# Side-chain choices for a minibinder against a sigma-70 factor

A largely helical surface that mixes aromatic rings, glycines, amides and charges poses an awkward chemical problem. A binder has to cover the greasy parts without stranding nearby polar groups, which need new partners once water is displaced. Here that surface belonged to a DNA-directed RNA polymerase sigma-70 factor from Verrucomicrobiota, and the binder was a 94-residue miniprotein.

Target sequence: MFLSKAKKKSAWVQTALERFERPLLQYALSILQDLDRAKDTVQETFMRLHTQDQAAIEGHLSPWLFTVCRNCALKSLKKEDRYIYVEHEEFEHRRVDNVSPLQEMSRRETVERLMKHVKGLPKNQQEVVRLRFHGSHSYLEISQITGLSVGNVGFILNAAMRNLRGKMERDDKDEKIIYLAKRAAS

Starting binder: GAAALSADFFGGFDLNDPEDREKLERFFDIVEEEFAEFFDELDAEDDDDELREIAEEAFEEMAEALEAFGGDRELFGDSEDLADESIEEYKADQ

The two are predicted to dock like this:
């Protein structure tokens, strides 16, 4: 029995919203640092999804959604920069104080420790790391989302991993972070 | 649209094909190994011309590897441009 086009599209968009709304919101928030604008950006992303043919994008839905979300967020950010250009306070990322007892830790706990250090990275490194580990995107998918070449994505990600490894080695000399980063990337 | 996310969007790979996914995994393993050596070489060198030559060679080798796996080397990037951009970012990050 075939559903009408309107019912199929509504169900498909609802399923995508349930899966991706929160990850997209967190991503938009990392760019905009304004929750109301991030919510508007995510809403626009799903409004654009509603106009798409499901069969044409269902195989690569995640990178498509992140691409649209990124573009909408950057467009929104450029508008805001015109109006608030007068005064800027540079956000100092707080050094993470880690009294980090080494427990026989789950991979989840190790990833949480690694992500604490991500905020201390240069912004281009932060974005690529988030797309890689929170979005589970390949180098090629990140290239398509950001518009960077595959070579640039590779450099930025590996520079980020080198920086993160150094920070984690200082905390507790834990080689597990390198191992988990490799597995998350596949 | 969605047609634009075809093989060109994925650099000549069909991500629904398990064989192509495995090729991409092996390529990314090579890239990771190359970058580990790359940063060690850059750390040992102070001369700007040598830094650029190290980077250009590394990016060219990675582009050749992508092409050998069946990927589109144009999506990887031009090795000279990548070297210039990467060395600027590397030095700023020091």
């Amino acid at each position: 029995m075939f559903l009408s086009k309107a019912k199929k599209k509504s169900a498909w968009v609802q399923t995508a919203l349930e899966r991706f709304e929160r990850p997209l919101l967190q991503y938009a928030l990392s760019i905009l640092q304004d929750l109301d604008r991030a919510k508007d950006t995510v809403q626009e992303t799903f409004m654009r999804l509603h106009t798409q043919d499901q069969a044409a994008i269902e195989g690569h839905l995640s990178p498509w959604l992140f691409t649209v979300c990124r573009n909408c967020a950057l467009k929104s950010l450029k508008k805001e920069d015109r109006y608030i250009y007068v005064e800027h306070e540079e956000f100092e990322h707080r050094r993470v104080d880690n009294v980090s007892p080494l427990q026989e830790m789950s991979r989840r706990e190790t990833v949480e420790r690694l992500m604490k250090h991500v905020k201390g990275l240069p912004k281009n490194q932060q974005e690529v790391v988030r797309l890689r580990f929170h979005g589970s995107h390949s180098y090629l998918e990140i290239s398509q989302i950001t518009g960077l070449s595959v070579g640039n994505v590779g450099f930025i990600l590996n520079a980020a991993m080198r920086n993160l490894r150094g920070k984690m080695e200082r905390d507790d000399k834990d080689e597990k972070i390198i191992y988990l980063a490799k597995r998350a990337a596949s | 649209g969605a047609a634009a996310l075809s093989a060109d969007f994925f650099g000549g790979f069909d991500l629904n094909d398990p064989e192509d996914r495995e090729k991409l995994e092996r390529f990314f393993d090579i890239v990771e190994e190359e970058f580990a050596e790359f940063f060690d070489e850059l750390d040992a060198e102070d001369d700007d011309d040598e830094l650029r030559e190290i980077a250009e060679e590394a990016f060219e080798e990675m582009a050749e590897a992508l092409e050998a796996f069946g990927g589109d080397r144009e999506l990887f990037g031009d090795s000279e441009d990548l070297a210039d951009e990467s060395i600027e970012e590397y030095k700023a990050d020091q």

All structures and binding outcomes here were computed, not measured. Each trial mutated the baseline, meaning the best binder so far, and only predicted improvements were carried forward.

## Trial 1: L15G

Binder loop residue L15 only grazed the target's E141. With glycine there, predicted engagement faded sharply, and no reliable pose emerged. So slight a contact hardly explains the loss, but glycine may have made the loop too flexible.

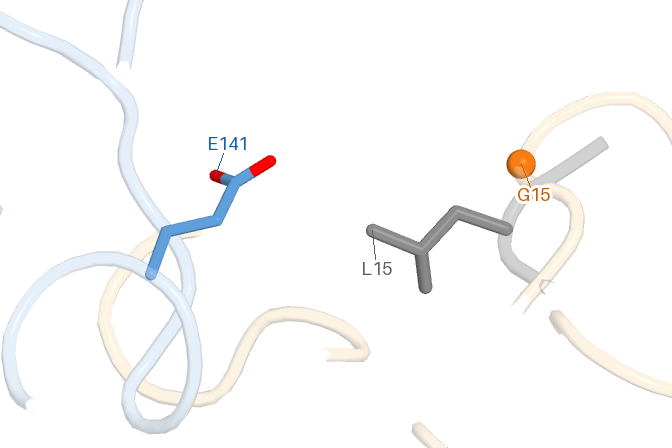
L15G laid onto the earlier design's pose, with the old side chain in gray, the new residue in orange and target E141 in blue. Here and below, any dashes link polar atoms that lie close in one sampled model; the text counts only contacts that most of the models share.

## Trial 2: F39Y

F39, in the binder's first helix, nestled against target F155, N158, A159 and R162. With F39Y, the design ranked far below the baseline in predicted binding and could not be placed with confidence. Tyrosine adds only a hydroxyl, so the site probably lacked either room or a partner for that group.

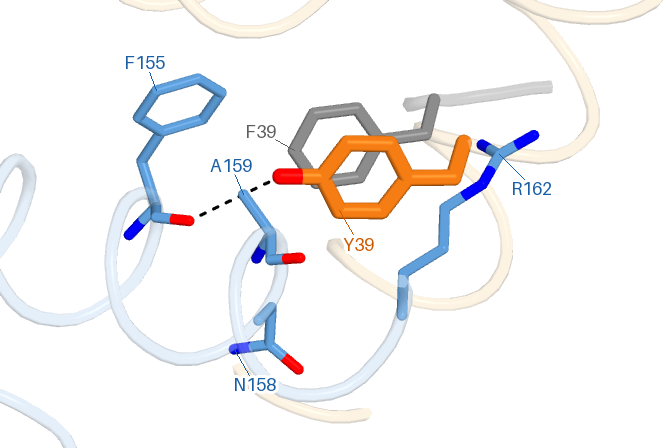
F39Y with target F155, N158, A159 and R162.

## Trial 3: E32D

On the same helix, E32 barely reached target N158 and K182. Shortening it to aspartate appeared to boost modelled binding, and E32D joined the baseline.

D32 hydrogen-bonded to target Y139 and N158, while binder F10 gained contact with target Q144. Aspartate carries the same charge with one less methylene, which probably placed the carboxylate better and left less flexibility to lose on binding.

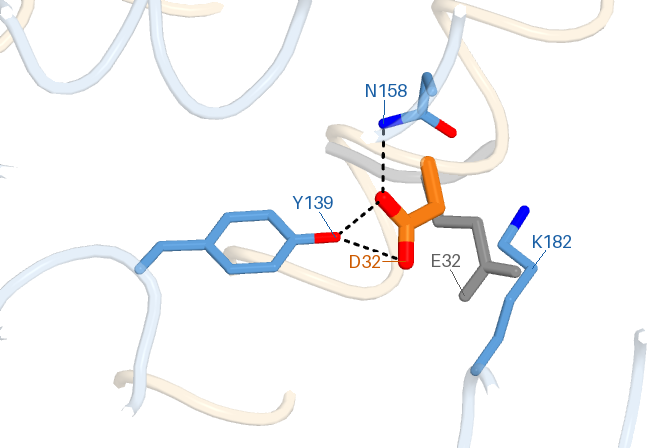
E32D with target Y139, N158 and K182.

## Trial 4: A65I

A65, in the binder's second helix, had no lasting contact with the target. After A65I, predicted affinity matched the baseline's. Isoleucine did not engage the target either, so its bulk presumably had little to offer. Binder L24 lost contact with target L140 at no evident cost.

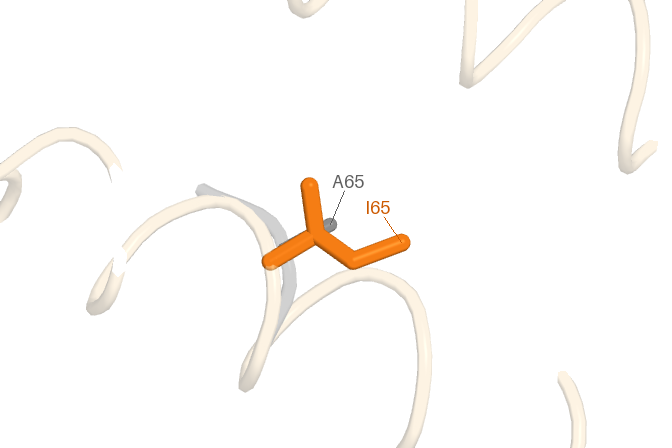
A65I, with no target residue close enough to draw.

## Trial 5: L82Y

L82, in the binder's third helix, rested on target G151 and N152. The L82Y variant's predicted engagement fell steeply, leaving no trustworthy pose. Packing against glycine brings a side chain close to the target's backbone, where a long, rigid ring may not have fitted.

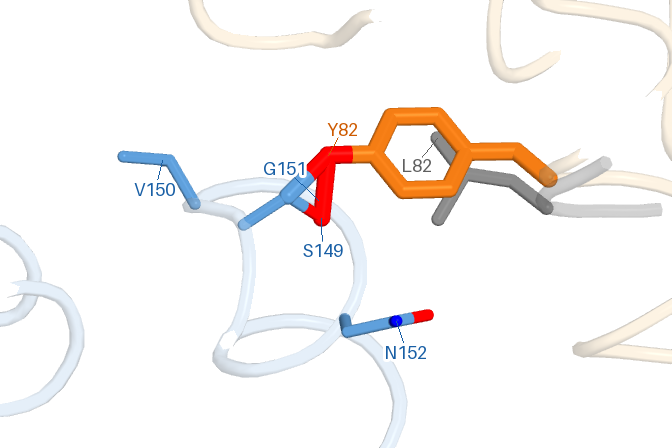
L82Y with target S149, V150, G151 and N152.

## Trial 6: L66W

L66, in the binder's second helix, made no consistent target contact. With tryptophan there, the design ranked above the baseline in predicted binding, and L66W was kept.

W66 packed against target L140 and V150, suggesting that the large indole reached a hydrophobic patch that leucine could not. This apparently outweighed the loss of binder F28's contact with target L140 and binder E85's hydrogen bond to target N152.

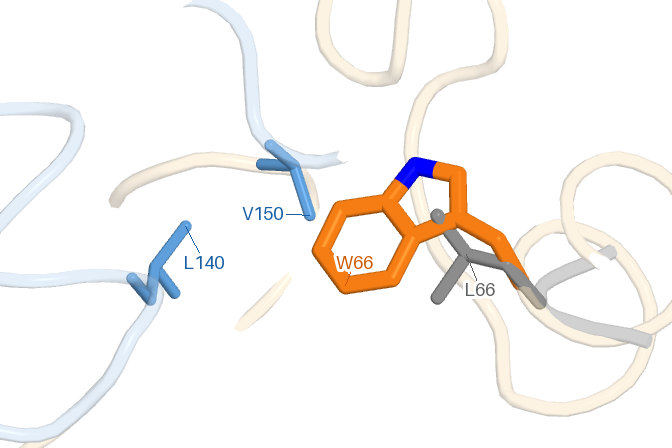
L66W with target L140 and V150.

## Trial 7: F28E

F28, in the binder's first helix, lay against target Y139 and V150. Swapping it for glutamate appeared to strengthen modelled binding, so F28E entered the baseline.

E28 formed a salt bridge with target R132, packed against S138 and Y139, and hydrogen-bonded to the backbone of Y139. Binder F9 also gained contact with target Q144, and binder F10 with target H60 and P63. A polar side chain probably suited this spot because it could satisfy a backbone group, which a phenyl ring does poorly.

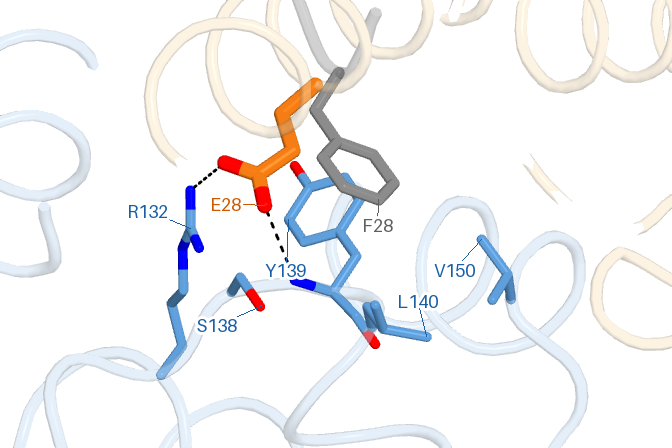
F28E with target R132, S138, Y139, L140 and V150.

## Trial 8: E89Q

E89, in the binder's third helix, hydrogen-bonded to target N124 and Q125 and leaned on F155. After E89Q, expected affinity was level with the baseline's. Q89 kept only the F155 contact, hinting that the charge and hydrogen bonds added little.

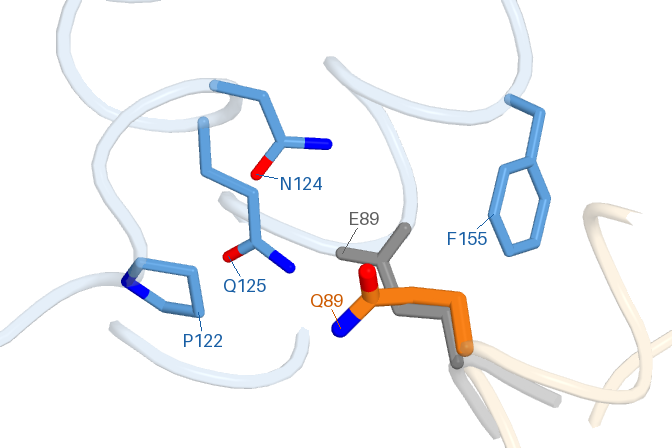
E89Q with target P122, N124, Q125 and F155.

## Trial 9: D93S

A turn further along, D93 hydrogen-bonded to target N163. The D93S variant's predicted engagement held steady. Serine made no stable contact, and binder E89 lost its bond to target N124. Water may have readily replaced these partners near the helix end.

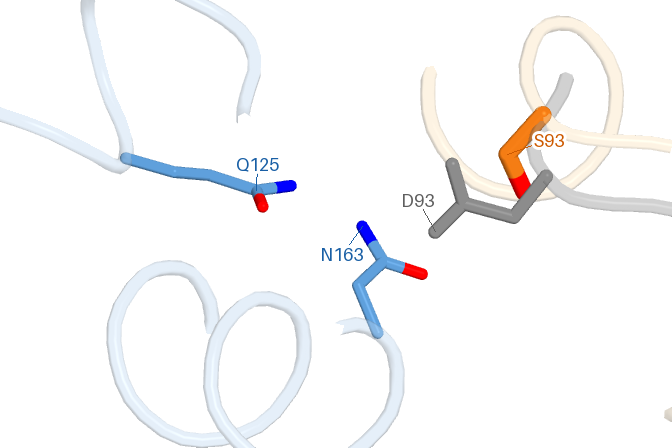
D93S with target Q125 and N163.

## Trial 10: F10M

Binder loop residue F10 touched target H60, P63, L140, E141 and Q144. With F10M, the design ranked alongside the baseline in predicted binding. Methionine retained all of these but P63, so a flexible hydrophobic chain seemed an adequate substitute for the ring.

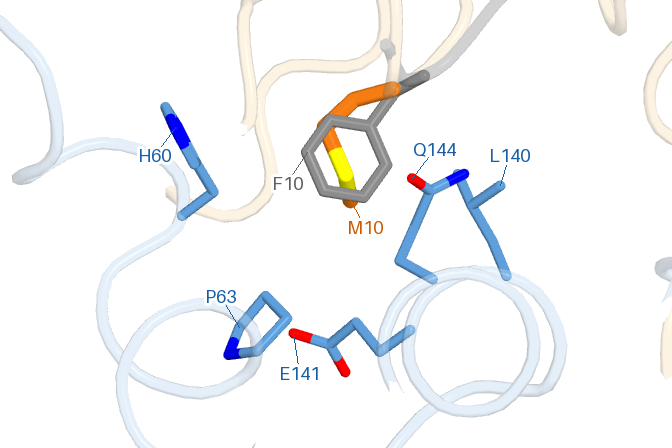
F10M with target H60, P63, L140, E141 and Q144.

## Trial 11: F35L

F35, in the binder's first helix, covered target G154, F155 and N158. F35L appeared neutral for computed binding. Leucine gave up G154 but still met F155 and N158, probably preserving the packing that mattered.

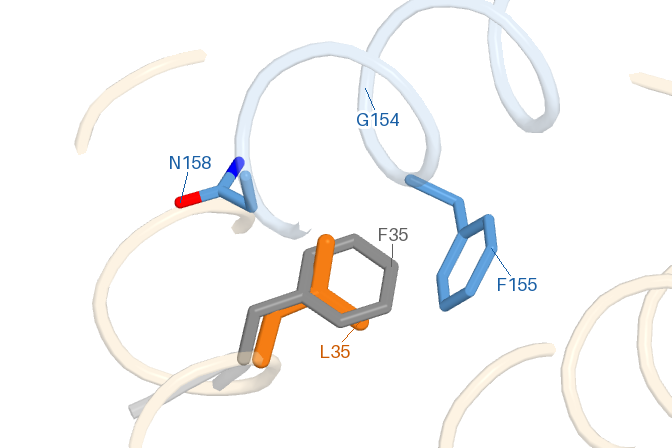
F35L with target G154, F155 and N158.

## Trial 12: Q94N

The binder's C-terminal Q94 only brushed target R162. After Q94N, predicted affinity stayed about the same. Asparagine was just as peripheral, which likely explains the indifference, although binder D93 lost its hydrogen bond to target N163.

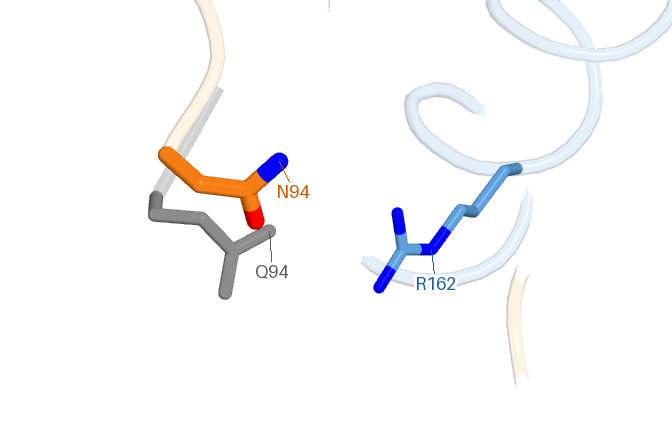
Q94N with target R162.

## Trial 13: E28Q

Binder E28 paired with target R132, packed against S138 and Y139, and hydrogen-bonded to the Y139 backbone. The E28Q variant's modelled engagement remained steady. Glutamine lost the salt bridge but kept the rest, suggesting that shape and hydrogen bonding mattered more here than charge.

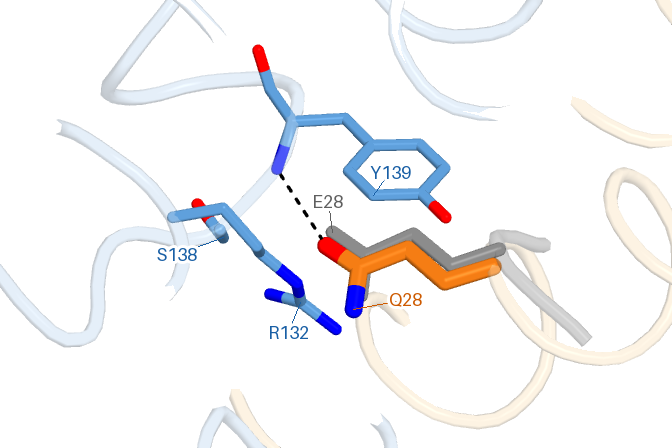
E28Q with target R132, S138 and Y139.

## Trial 14: F9Y

Binder loop residue F9 sat against target Q144. With F9Y, predicted binding ranked level with the baseline. Tyrosine kept that packing and added a hydrogen bond to Q144, which perhaps only repaid the cost of displacing water.

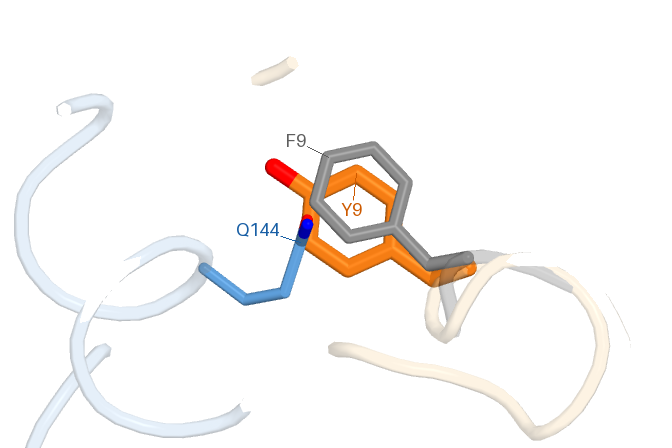
F9Y with target Q144.

## Trial 15: L15H

In this baseline, binder L15 packed against target E141. L15H appeared to leave modelled binding unchanged. Histidine kept the contact and hydrogen-bonded to target S138, while binder N16 lost touch with target G59 and binder R21 lost its salt bridge to target E141. Gains and losses may have cancelled, and histidine, unlike glycine, probably kept the loop restrained.

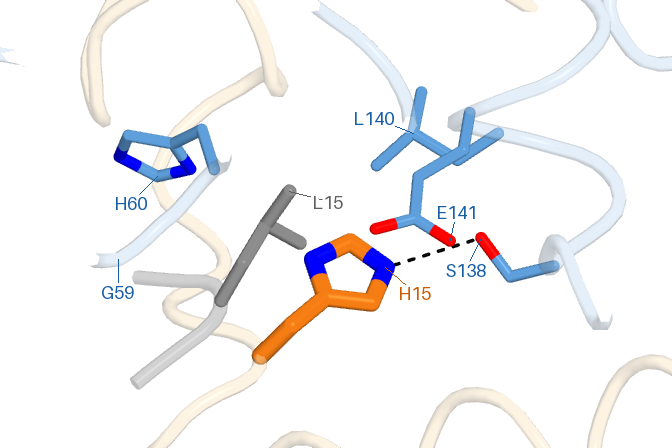
L15H with target G59, H60, S138, L140 and E141.

## Trial 16: E89N

E89N put a short amide in place of the binder glutamate that contacted target N124, Q125 and F155. Expected affinity was on a par with the baseline's. Like glutamine, asparagine retained only the packing against F155, which seemed sufficient.

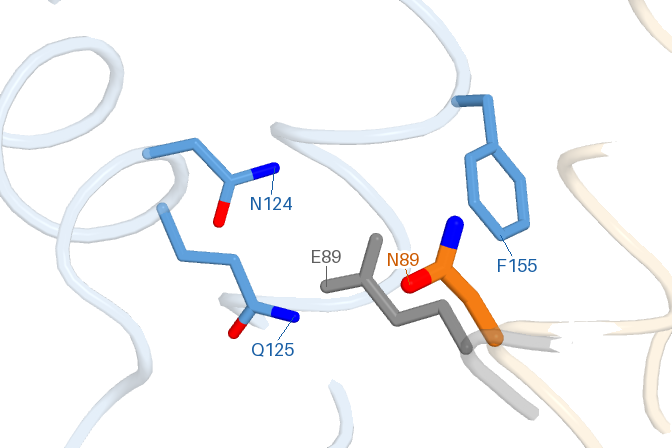
E89N with target N124, Q125 and F155.

## Trial 17: E89D

E89D preserved the charge but shortened the binder's reach toward target N124, Q125 and F155. Predicted engagement stayed much the same. Aspartate also lost the hydrogen bonds while keeping F155, further evidence that those bonds were dispensable.

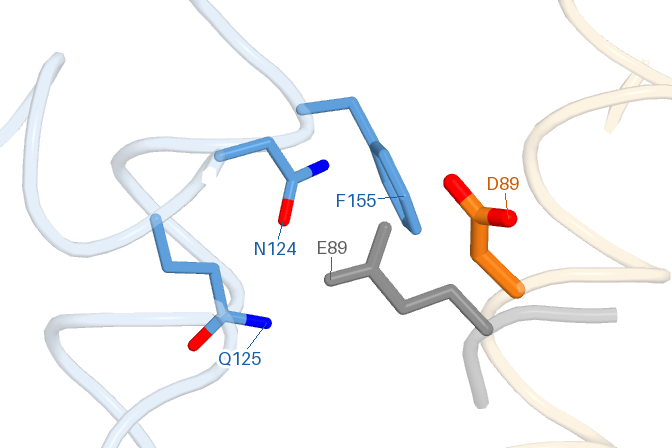
E89D with target N124, Q125 and F155.

## The resulting design

The best design was F28E/E32D/L66W. It ranked far above the start in predicted binding, with a confidently modelled interface.

Final binder: GAAALSADFFGGFDLNDPEDREKLERFEDIVDEEFAEFFDELDAEDDDDELREIAEEAFEEMAEAWEAFGGDRELFGDSEDLADESIEEYKADQ

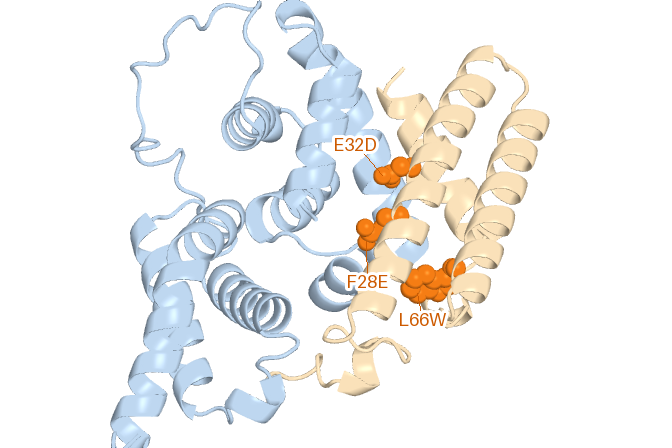
The final complex, with the target in pale blue, the binder in pale orange and the side chains that differ from the start as orange spheres.

## What this target wants from a binder

The predictions favored hydrophobic cover over two target regions. Binder F35, F38, F39 and F59 gathered around target F155, with binder L82 on nearby target G151 and N152. Target L140 and V150 were covered by binder F10, F13, L24, F27 and F76, together with a large aromatic at position 66. The backbones of binder L75 and F76 added hydrogen bonds to target V150 and G151.

Around target Y139, the models preferred well-placed polar groups: a short carboxylate at binder position 32, and glutamate or glutamine at 28. They tolerated methionine at binder position 10, leucine at 35, tyrosine at 9 and histidine at 15, and were indifferent to the polar swaps tried at 89, 93 and 94.

The predictions argued strongly against glycine at binder position 15 and tyrosine at 39 or 82. They favored keeping a substantial side chain in that loop, and leaving the packing at 39 and 82 to phenylalanine and leucine, respectively.